The target is mouse Muellerian-inhibiting factor.

Target sequence: SAGTGTDGPCALRELSVDLRAERSVLIPETYQANNCQGACAWPQSDRNPRYGNHVVLLLKMQARGAALGRLPCCVPTAYAGKLLISLSEERISAHHVPNMVATECGCV

Starting antibody Fv, with each chain numbered sequentially: VH: EVQLVQSGAEVKKPGSSVKVSCKASGYTFSSHTMSWVRQAPGQGLEWMGEILPIYGILYYAQKFQGRVTITADESTSTAYMELSSLRSEDTAVYYCARGLDGELFRFYYWGQGTLVTVSS VL: NFMLTQPHSVSESPGKTVTISCTRSSGDIGVNIFQWYQQRPGSAPTTVIYRNSKRFSGVPDRFSGSIDSSSNSASLTISGLKTEDEADYYCQSFDISNMSAVFGGGTKLTVL

Predicted structure:
């Protein structure tokens, strides 16, 4: 059978990241980066289009007892950027850093 | 060549508003900060605020919070500073000043200044 | 919230060296980044020194800047003084806590 756990289905969870250890970053000190966590179990409802066809096929193989090198995992599938204010080389500058916030999760 | 050309001198009555413009050329307007600095007669330089258009960053000095509005029109490469509820102590030369790409709180190029006189 | 303190005026003879100080009154952050501006009477300021010690384009090498991190201070030094150096000089630094620029009160340099 597909793996079971106490985490529930793959979903976006809140996770704060602390940037104070990042030497050059002044703002923000912390931010909600979120993370994806949860099970990628089979069967999934026909009315839930969260899984792509490749994932469905892999989960069917697993359900039939096939050994997979890697199971489908709950990972971010969409991101947003974050504006940072940094101090580097005696300059205070603003820049947009892509892919700092997970906004959608899926099994891949 | 970087050029910052400001609007002409203005005479205002107490309680009114003034809007000073700063037309920029010779660089990518949206990616550089534009700051406003004033200087009352015989006094030093006083930072009022700045805008970085590309990221929508806008900071005001606490002294002017609520009375100053800084805006930018990217289509005309023009920054504006509007100061409301004018008092006689707002009589000053108002300068726009430009930073470097993405850099905050630094002034490398200066406009010629705009004298605003507030008198009754 | 801090202040930058400069002497109100300094004077010195042509050919001599002058140093203008700029001292930060307080601060909890070790960001010691200073910039210096020159303003001749009736004119807009021009940038002289940036990043503590770098000369801006066109600035003679007799102008130099330095910092003393232990005292939260900066100095502008002008050697080989010329009469054209007579101007007001302003230091500037940053208040990260309030995301603002802070100017010193200015120093009038007279070349006698």

All structures here are modeled, so every verdict on binding is a prediction, not a measurement.

Variant 1, heavy E103S + light R51K, is predicted to destabilize the complex relative to the starting design, which remains the baseline. In that design, heavy E103 in CDR-H3 lies against target R91, while light R51 in CDR-L2 touches target E90 and hydrogen-bonds to the backbone of target E89. Serine gives up length and negative charge, and lysine offers fewer hydrogen-bond donors than arginine. Either could matter, but the variant has no reliable pose to inspect.

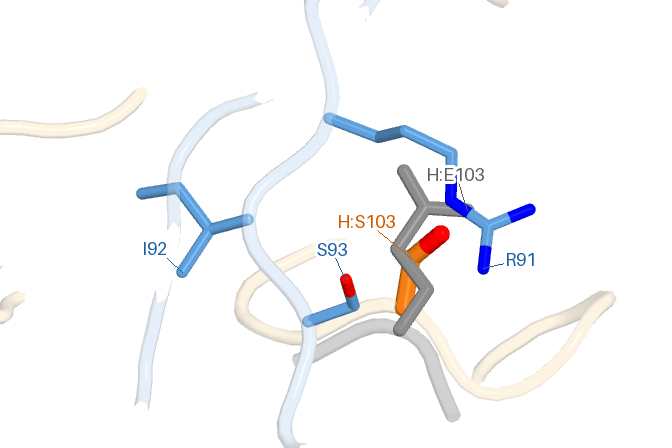
Heavy E103S beside target R91, I92 and S93, with the old side chain gray, the new one orange and target residues blue. These views use one predicted model apiece and draw its polar contacts as dashes; a bond that most other predictions lack is treated as absent in the text.

Variant 2 carries heavy Y55I + heavy E103R and is predicted to destabilize the complex severely. Heavy Y55 in CDR-H2 normally spreads across target L83, A94, H95 and H96, a surface that isoleucine probably cannot cover. Arginine at heavy 103 would also bring positive charge toward target R91. Both explanations are inferences, since the new pose is uncertain.

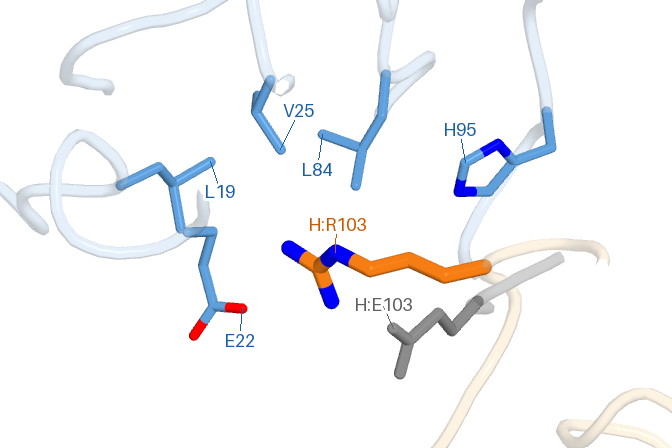
Heavy E103R with target L19, E22, V25, L84 and H95, the old binder overlaid on the new pose.

In variant 3, heavy I57M + light I33N is predicted to destabilize the complex. The baseline rests heavy I57 in CDR-H2 on target L83, and light I33 in CDR-L1 on target E90. Trading these branched hydrophobic side chains for a flexible one and a polar one may loosen the fit, though no dependable pose emerges to confirm it.

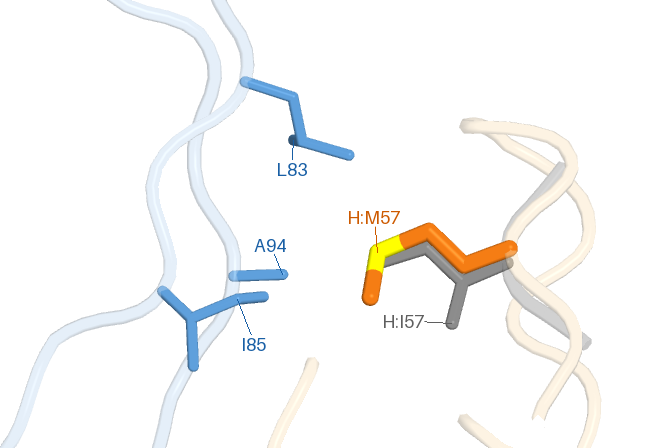
Heavy I57M near target L83, I85 and A94.

Variant 4, light V31W + light I33H, is predicted to destabilize the complex, with some doubt. In CDR-L1, tryptophan loses the contact that valine makes with target L87. Histidine keeps target E90, reaches target R91 and hydrogen-bonds to both backbones. Light N32 and N52 also engage target E90, while light R51 stops resting on it and light M99 leaves target I27. The new polar contacts may not repay the lost hydrophobic ones.

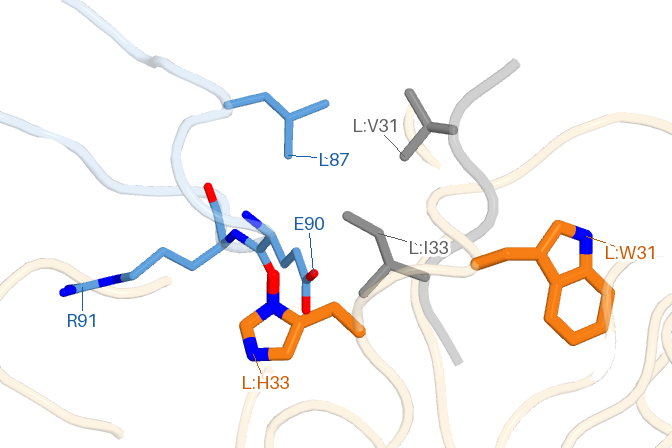
Light I33H and V31W with target L87, E90 and R91.

Variant 5, heavy G56D + heavy R106S, is predicted to stabilize the complex and becomes the baseline. Heavy 56 in CDR-H2 has no lasting target contact before or after. In CDR-H3, serine drops the hydrogen bond from heavy R106 to the backbone of target E90. Light N52 now hydrogen-bonds to target E90, and light R51 trades its bond to the target E89 backbone for contact with target R91. Removing a bulky cation near target R91 may let the loops settle, but neither edit is tested alone.

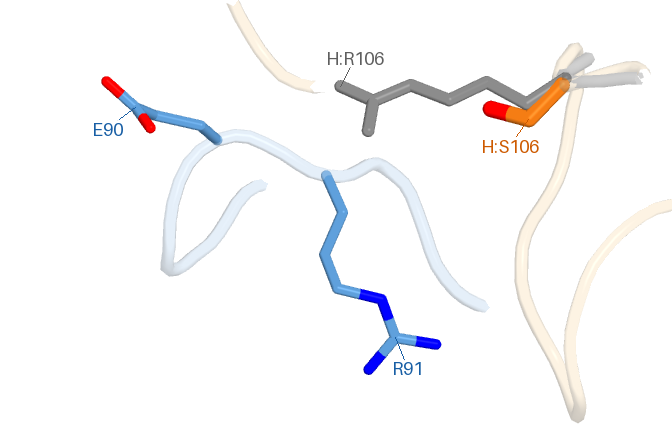
Heavy R106S beside target E90 and R91.

With heavy G102Q + light R51E, variant 6 is predicted to leave stability about unchanged and is not kept. Heavy 102 in CDR-H3 retains its main-chain hydrogen bond with target A94, and heavy Y55 adds one to the backbone of target H96. Light E51 forms a salt bridge with target R91, replacing a like-charge pairing, but now sits near the equally negative target E90. Light N52 loses its bond to target E90, and heavy F105 leaves target I92. Gains and losses appear to cancel.

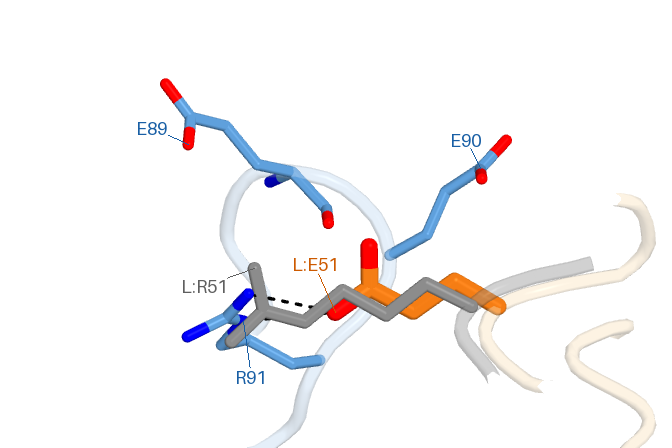
Light R51E with target E89, E90 and R91.

Variant 7, heavy G102V + heavy L104M, is predicted to destabilize the complex slightly. Both CDR-H3 positions keep their main-chain bonds, to target A94 and I92 respectively. Methionine covers target I85 and I92 as leucine does, and also reaches target S93. Heavy D101 gains a salt bridge with target R91 and light I96 meets target I27, while heavy F105 loses target I92. These contacts do not clearly explain the decline.

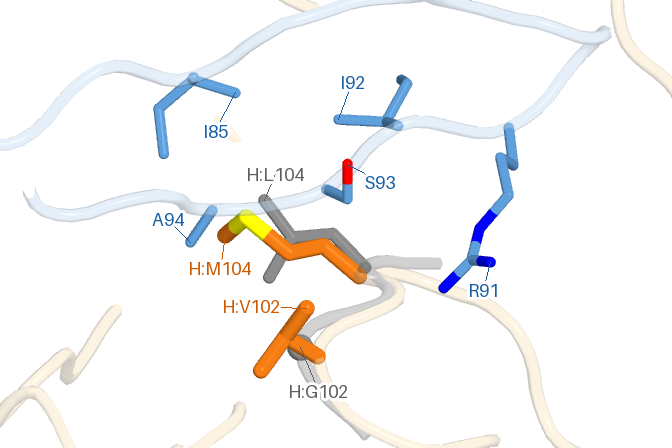
Heavy L104M and G102V with target I85, R91, I92, S93 and A94.

For variant 8, heavy L104D + light F94W, predicted stability is about level, and the baseline stands. The antibody, however, docks differently. Heavy 104 leaves target I85 and I92 to form salt bridges with target K60 and R64 and a hydrogen bond with target Q44. Light 94 in CDR-L3 moves from target I92 to R64. Aspartate plausibly suits the original hydrophobic patch poorly, and the tie is no evidence that this patch accepts a charge.

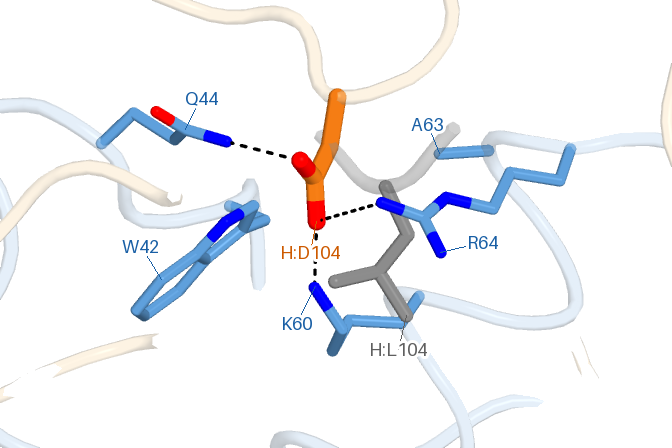
Heavy L104D with target W42, Q44, K60, A63 and R64, the old binder overlaid on the new pose.

Variant 9 pairs heavy E103D + light R51K and is predicted to destabilize the complex greatly. In the baseline, heavy E103 lies along target R91 and forms a salt bridge with it, while light R51 touches target E90 and R91. Both edits preserve charge, yet the variant cannot be placed with confidence. Reach and shape therefore seem to matter at one or both positions.

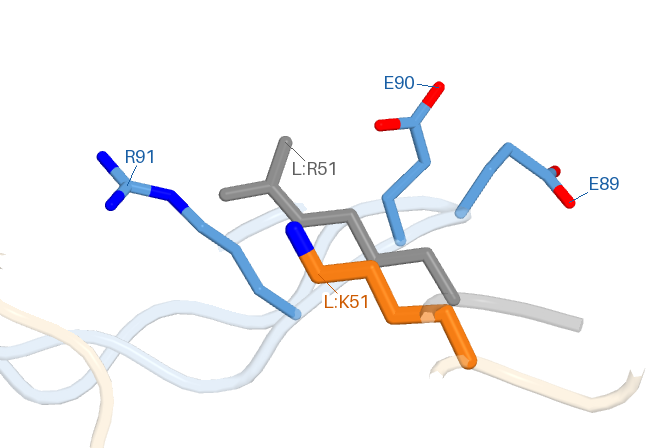
Light R51K beside target E89, E90 and R91.

Variant 10, heavy Y108A + light V31S, is predicted to neither stabilize nor destabilize the complex appreciably, and is set aside. Heavy 108 in CDR-H3 makes no persistent target contact in either form. Serine at light 31 gives up target L87, and the hydrogen bonds from heavy G102 to target A94 and from light N52 to target E90 also disappear. These contacts look dispensable in this setting.

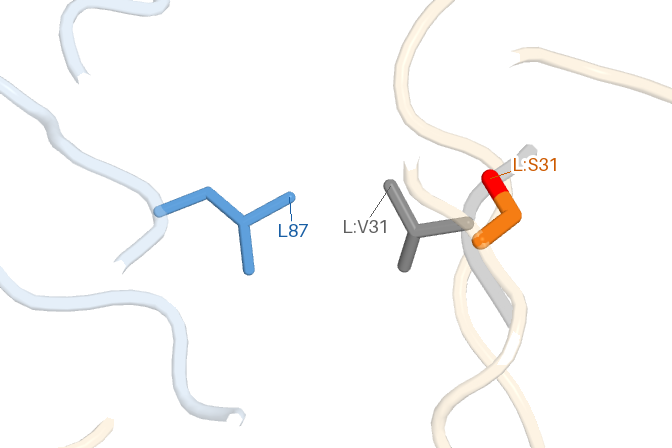
Light V31S with target L87.

In variant 11, heavy G102L + heavy F107M is predicted to stabilize the complex slightly, and both edits enter the baseline. Leucine keeps the main-chain bond with target A94, and heavy 107 holds no regular target contact as either residue. The contacts leave the gain unexplained. Replacing glycine might stiffen CDR-H3, but glutamine and valine at that position, with other partner edits, bring no improvement.

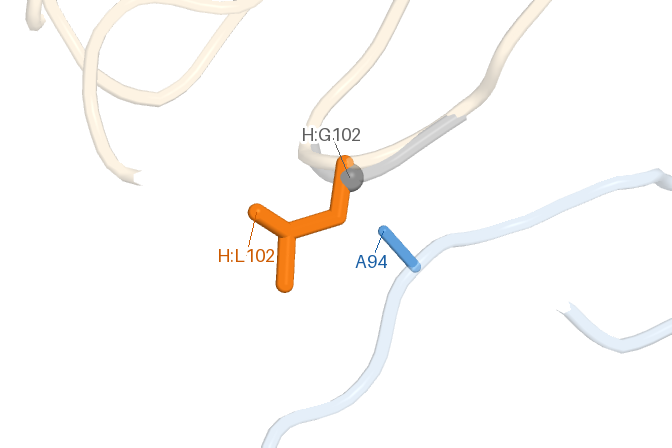
Heavy G102L next to target A94.

Variant 12, light G30R + light F56H, has essentially no predicted effect on stability and is not carried forward. Unlike the glycine, arginine in CDR-L1 reaches the target, but it only grazes V25, L26, E29 and L87 there. Light 56 in CDR-L2 stays out of the interface. Heavy L104 adds contact with target S93 and A94, and light V31 with target L26, without evident benefit.

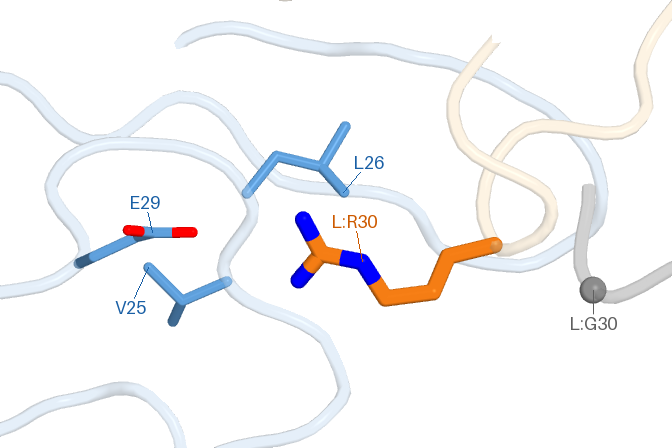
Light G30R near target V25, L26 and E29.

Variant 13, heavy E103W + light R51E, is predicted to destabilize the complex sharply. Tryptophan lies against target R91 and I92 but cannot keep the salt bridge. Light E51 pairs with target R91 instead, again close to the like charge of target E90, which light K54 now bridges. Heavy D101 loses its backbone hydrogen bond with target R91, and light I33 exchanges target L87 for E89 and R91. Because light R51E is tolerated in variant 6, replacing heavy E103 is the likelier cause.

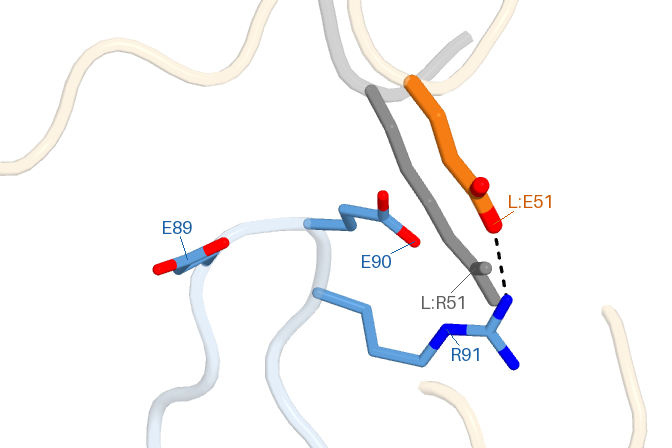
Light R51E alongside target E89, E90 and R91.

Heavy D101W + light I96L, variant 14, is predicted to destabilize the complex a little. Heavy 101 in CDR-H3 keeps its backbone hydrogen bond with target R91, and light 96 in CDR-L3 still touches target L26. Light I33, however, loses target L87. That loss, or the removal of a negative charge near target R91, could account for the small cost.

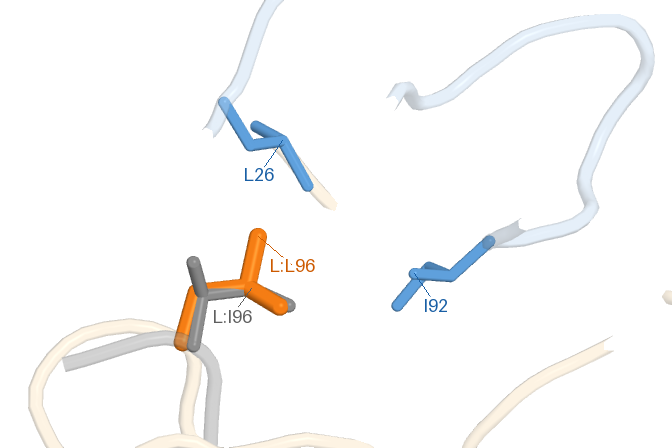
Light I96L with target L26 and I92.

Variant 15, light F56H + light F94V, is predicted to stabilize the complex slightly and takes over as the baseline. Light 56 still makes no sustained target contact. Valine at light 94 holds target I92 as phenylalanine does, and light I33 now also reaches target R91 and I92. The smaller side chain may leave room for that closer fit. Light F56H also appears in the neutral variant 12, which points toward the valine without isolating it.

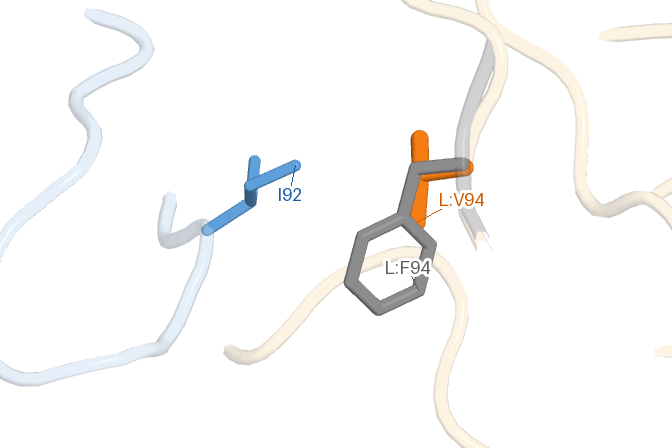
Light F94V beside target I92.

Variant 16, heavy Y59W + light R51N, is predicted to leave the complex about as stable as the baseline, which is retained. Heavy Y59 in CDR-H2 rests on target I85, whereas tryptophan only brushes target I27 and I85. Asparagine keeps target E90 and sheds both the contact and the like-charge pairing with target R91. Light N52 switches from target E90 to the E89 backbone, and light K54 forms a salt bridge with target E90. Heavy D101 loses target R91 and light M99 loses target I27, so the changes may balance.

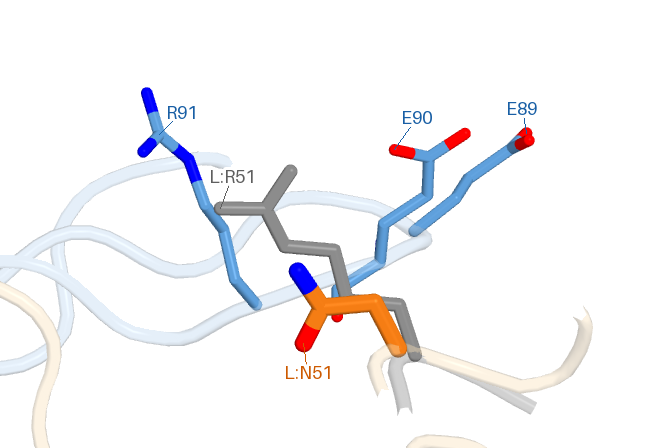
Light R51N with target E89, E90 and R91.

The best design overall is variant 15, carrying heavy G56D + G102L + R106S + F107M and light F56H + F94V. Together these edits are predicted to stabilize the complex greatly relative to the start, with moderate confidence in the modeled interface.

Final sequence: VH: EVQLVQSGAEVKKPGSSVKVSCKASGYTFSSHTMSWVRQAPGQGLEWMGEILPIYDILYYAQKFQGRVTITADESTSTAYMELSSLRSEDTAVYYCARGLDLELFSMYYWGQGTLVTVSS VL: NFMLTQPHSVSESPGKTVTISCTRSSGDIGVNIFQWYQQRPGSAPTTVIYRNSKRHSGVPDRFSGSIDSSSNSASLTISGLKTEDEADYYCQSVDISNMSAVFGGGTKLTVL

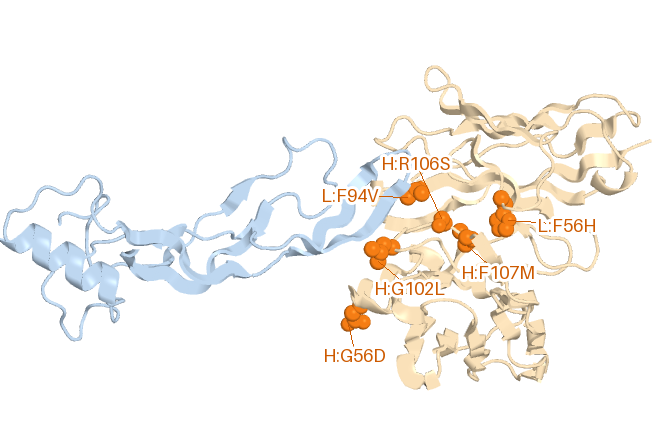
The whole final complex, with the target pale blue, the binder pale orange and side chains that differ from the start as orange spheres.

The predictions favor a binder that pairs its CDR-H3 backbone with the target strand, heavy 104 to target I92 and heavy 102 to target A94, and surrounds that pairing with hydrophobic side chains. Heavy L104 covers target I85 and I92, joined at I92 by heavy F105, light I33 and a compact light V94. Aromatic heavy Y55 spans target L83 and A94 through H96, with branched heavy I57 also on L83. Light I96 and M99 extend the nonpolar contact to target L26 and I27.

At the charged turn, the predictions favor glutamate at heavy 103 against target R91. Every variant replacing it fares worse, although each carries a second edit. Light 51, facing both target E90 and R91, accepts arginine, glutamate or asparagine, and small, neutral serine at heavy 106 accompanies the clearest gain. The predictions argue against shortening or reversing the acid at heavy 103, and against an acid at heavy 104 if this site is to be kept. More tentatively, they disfavor lysine at light 51, polar residues at light 33 and loss of the ring at heavy 55.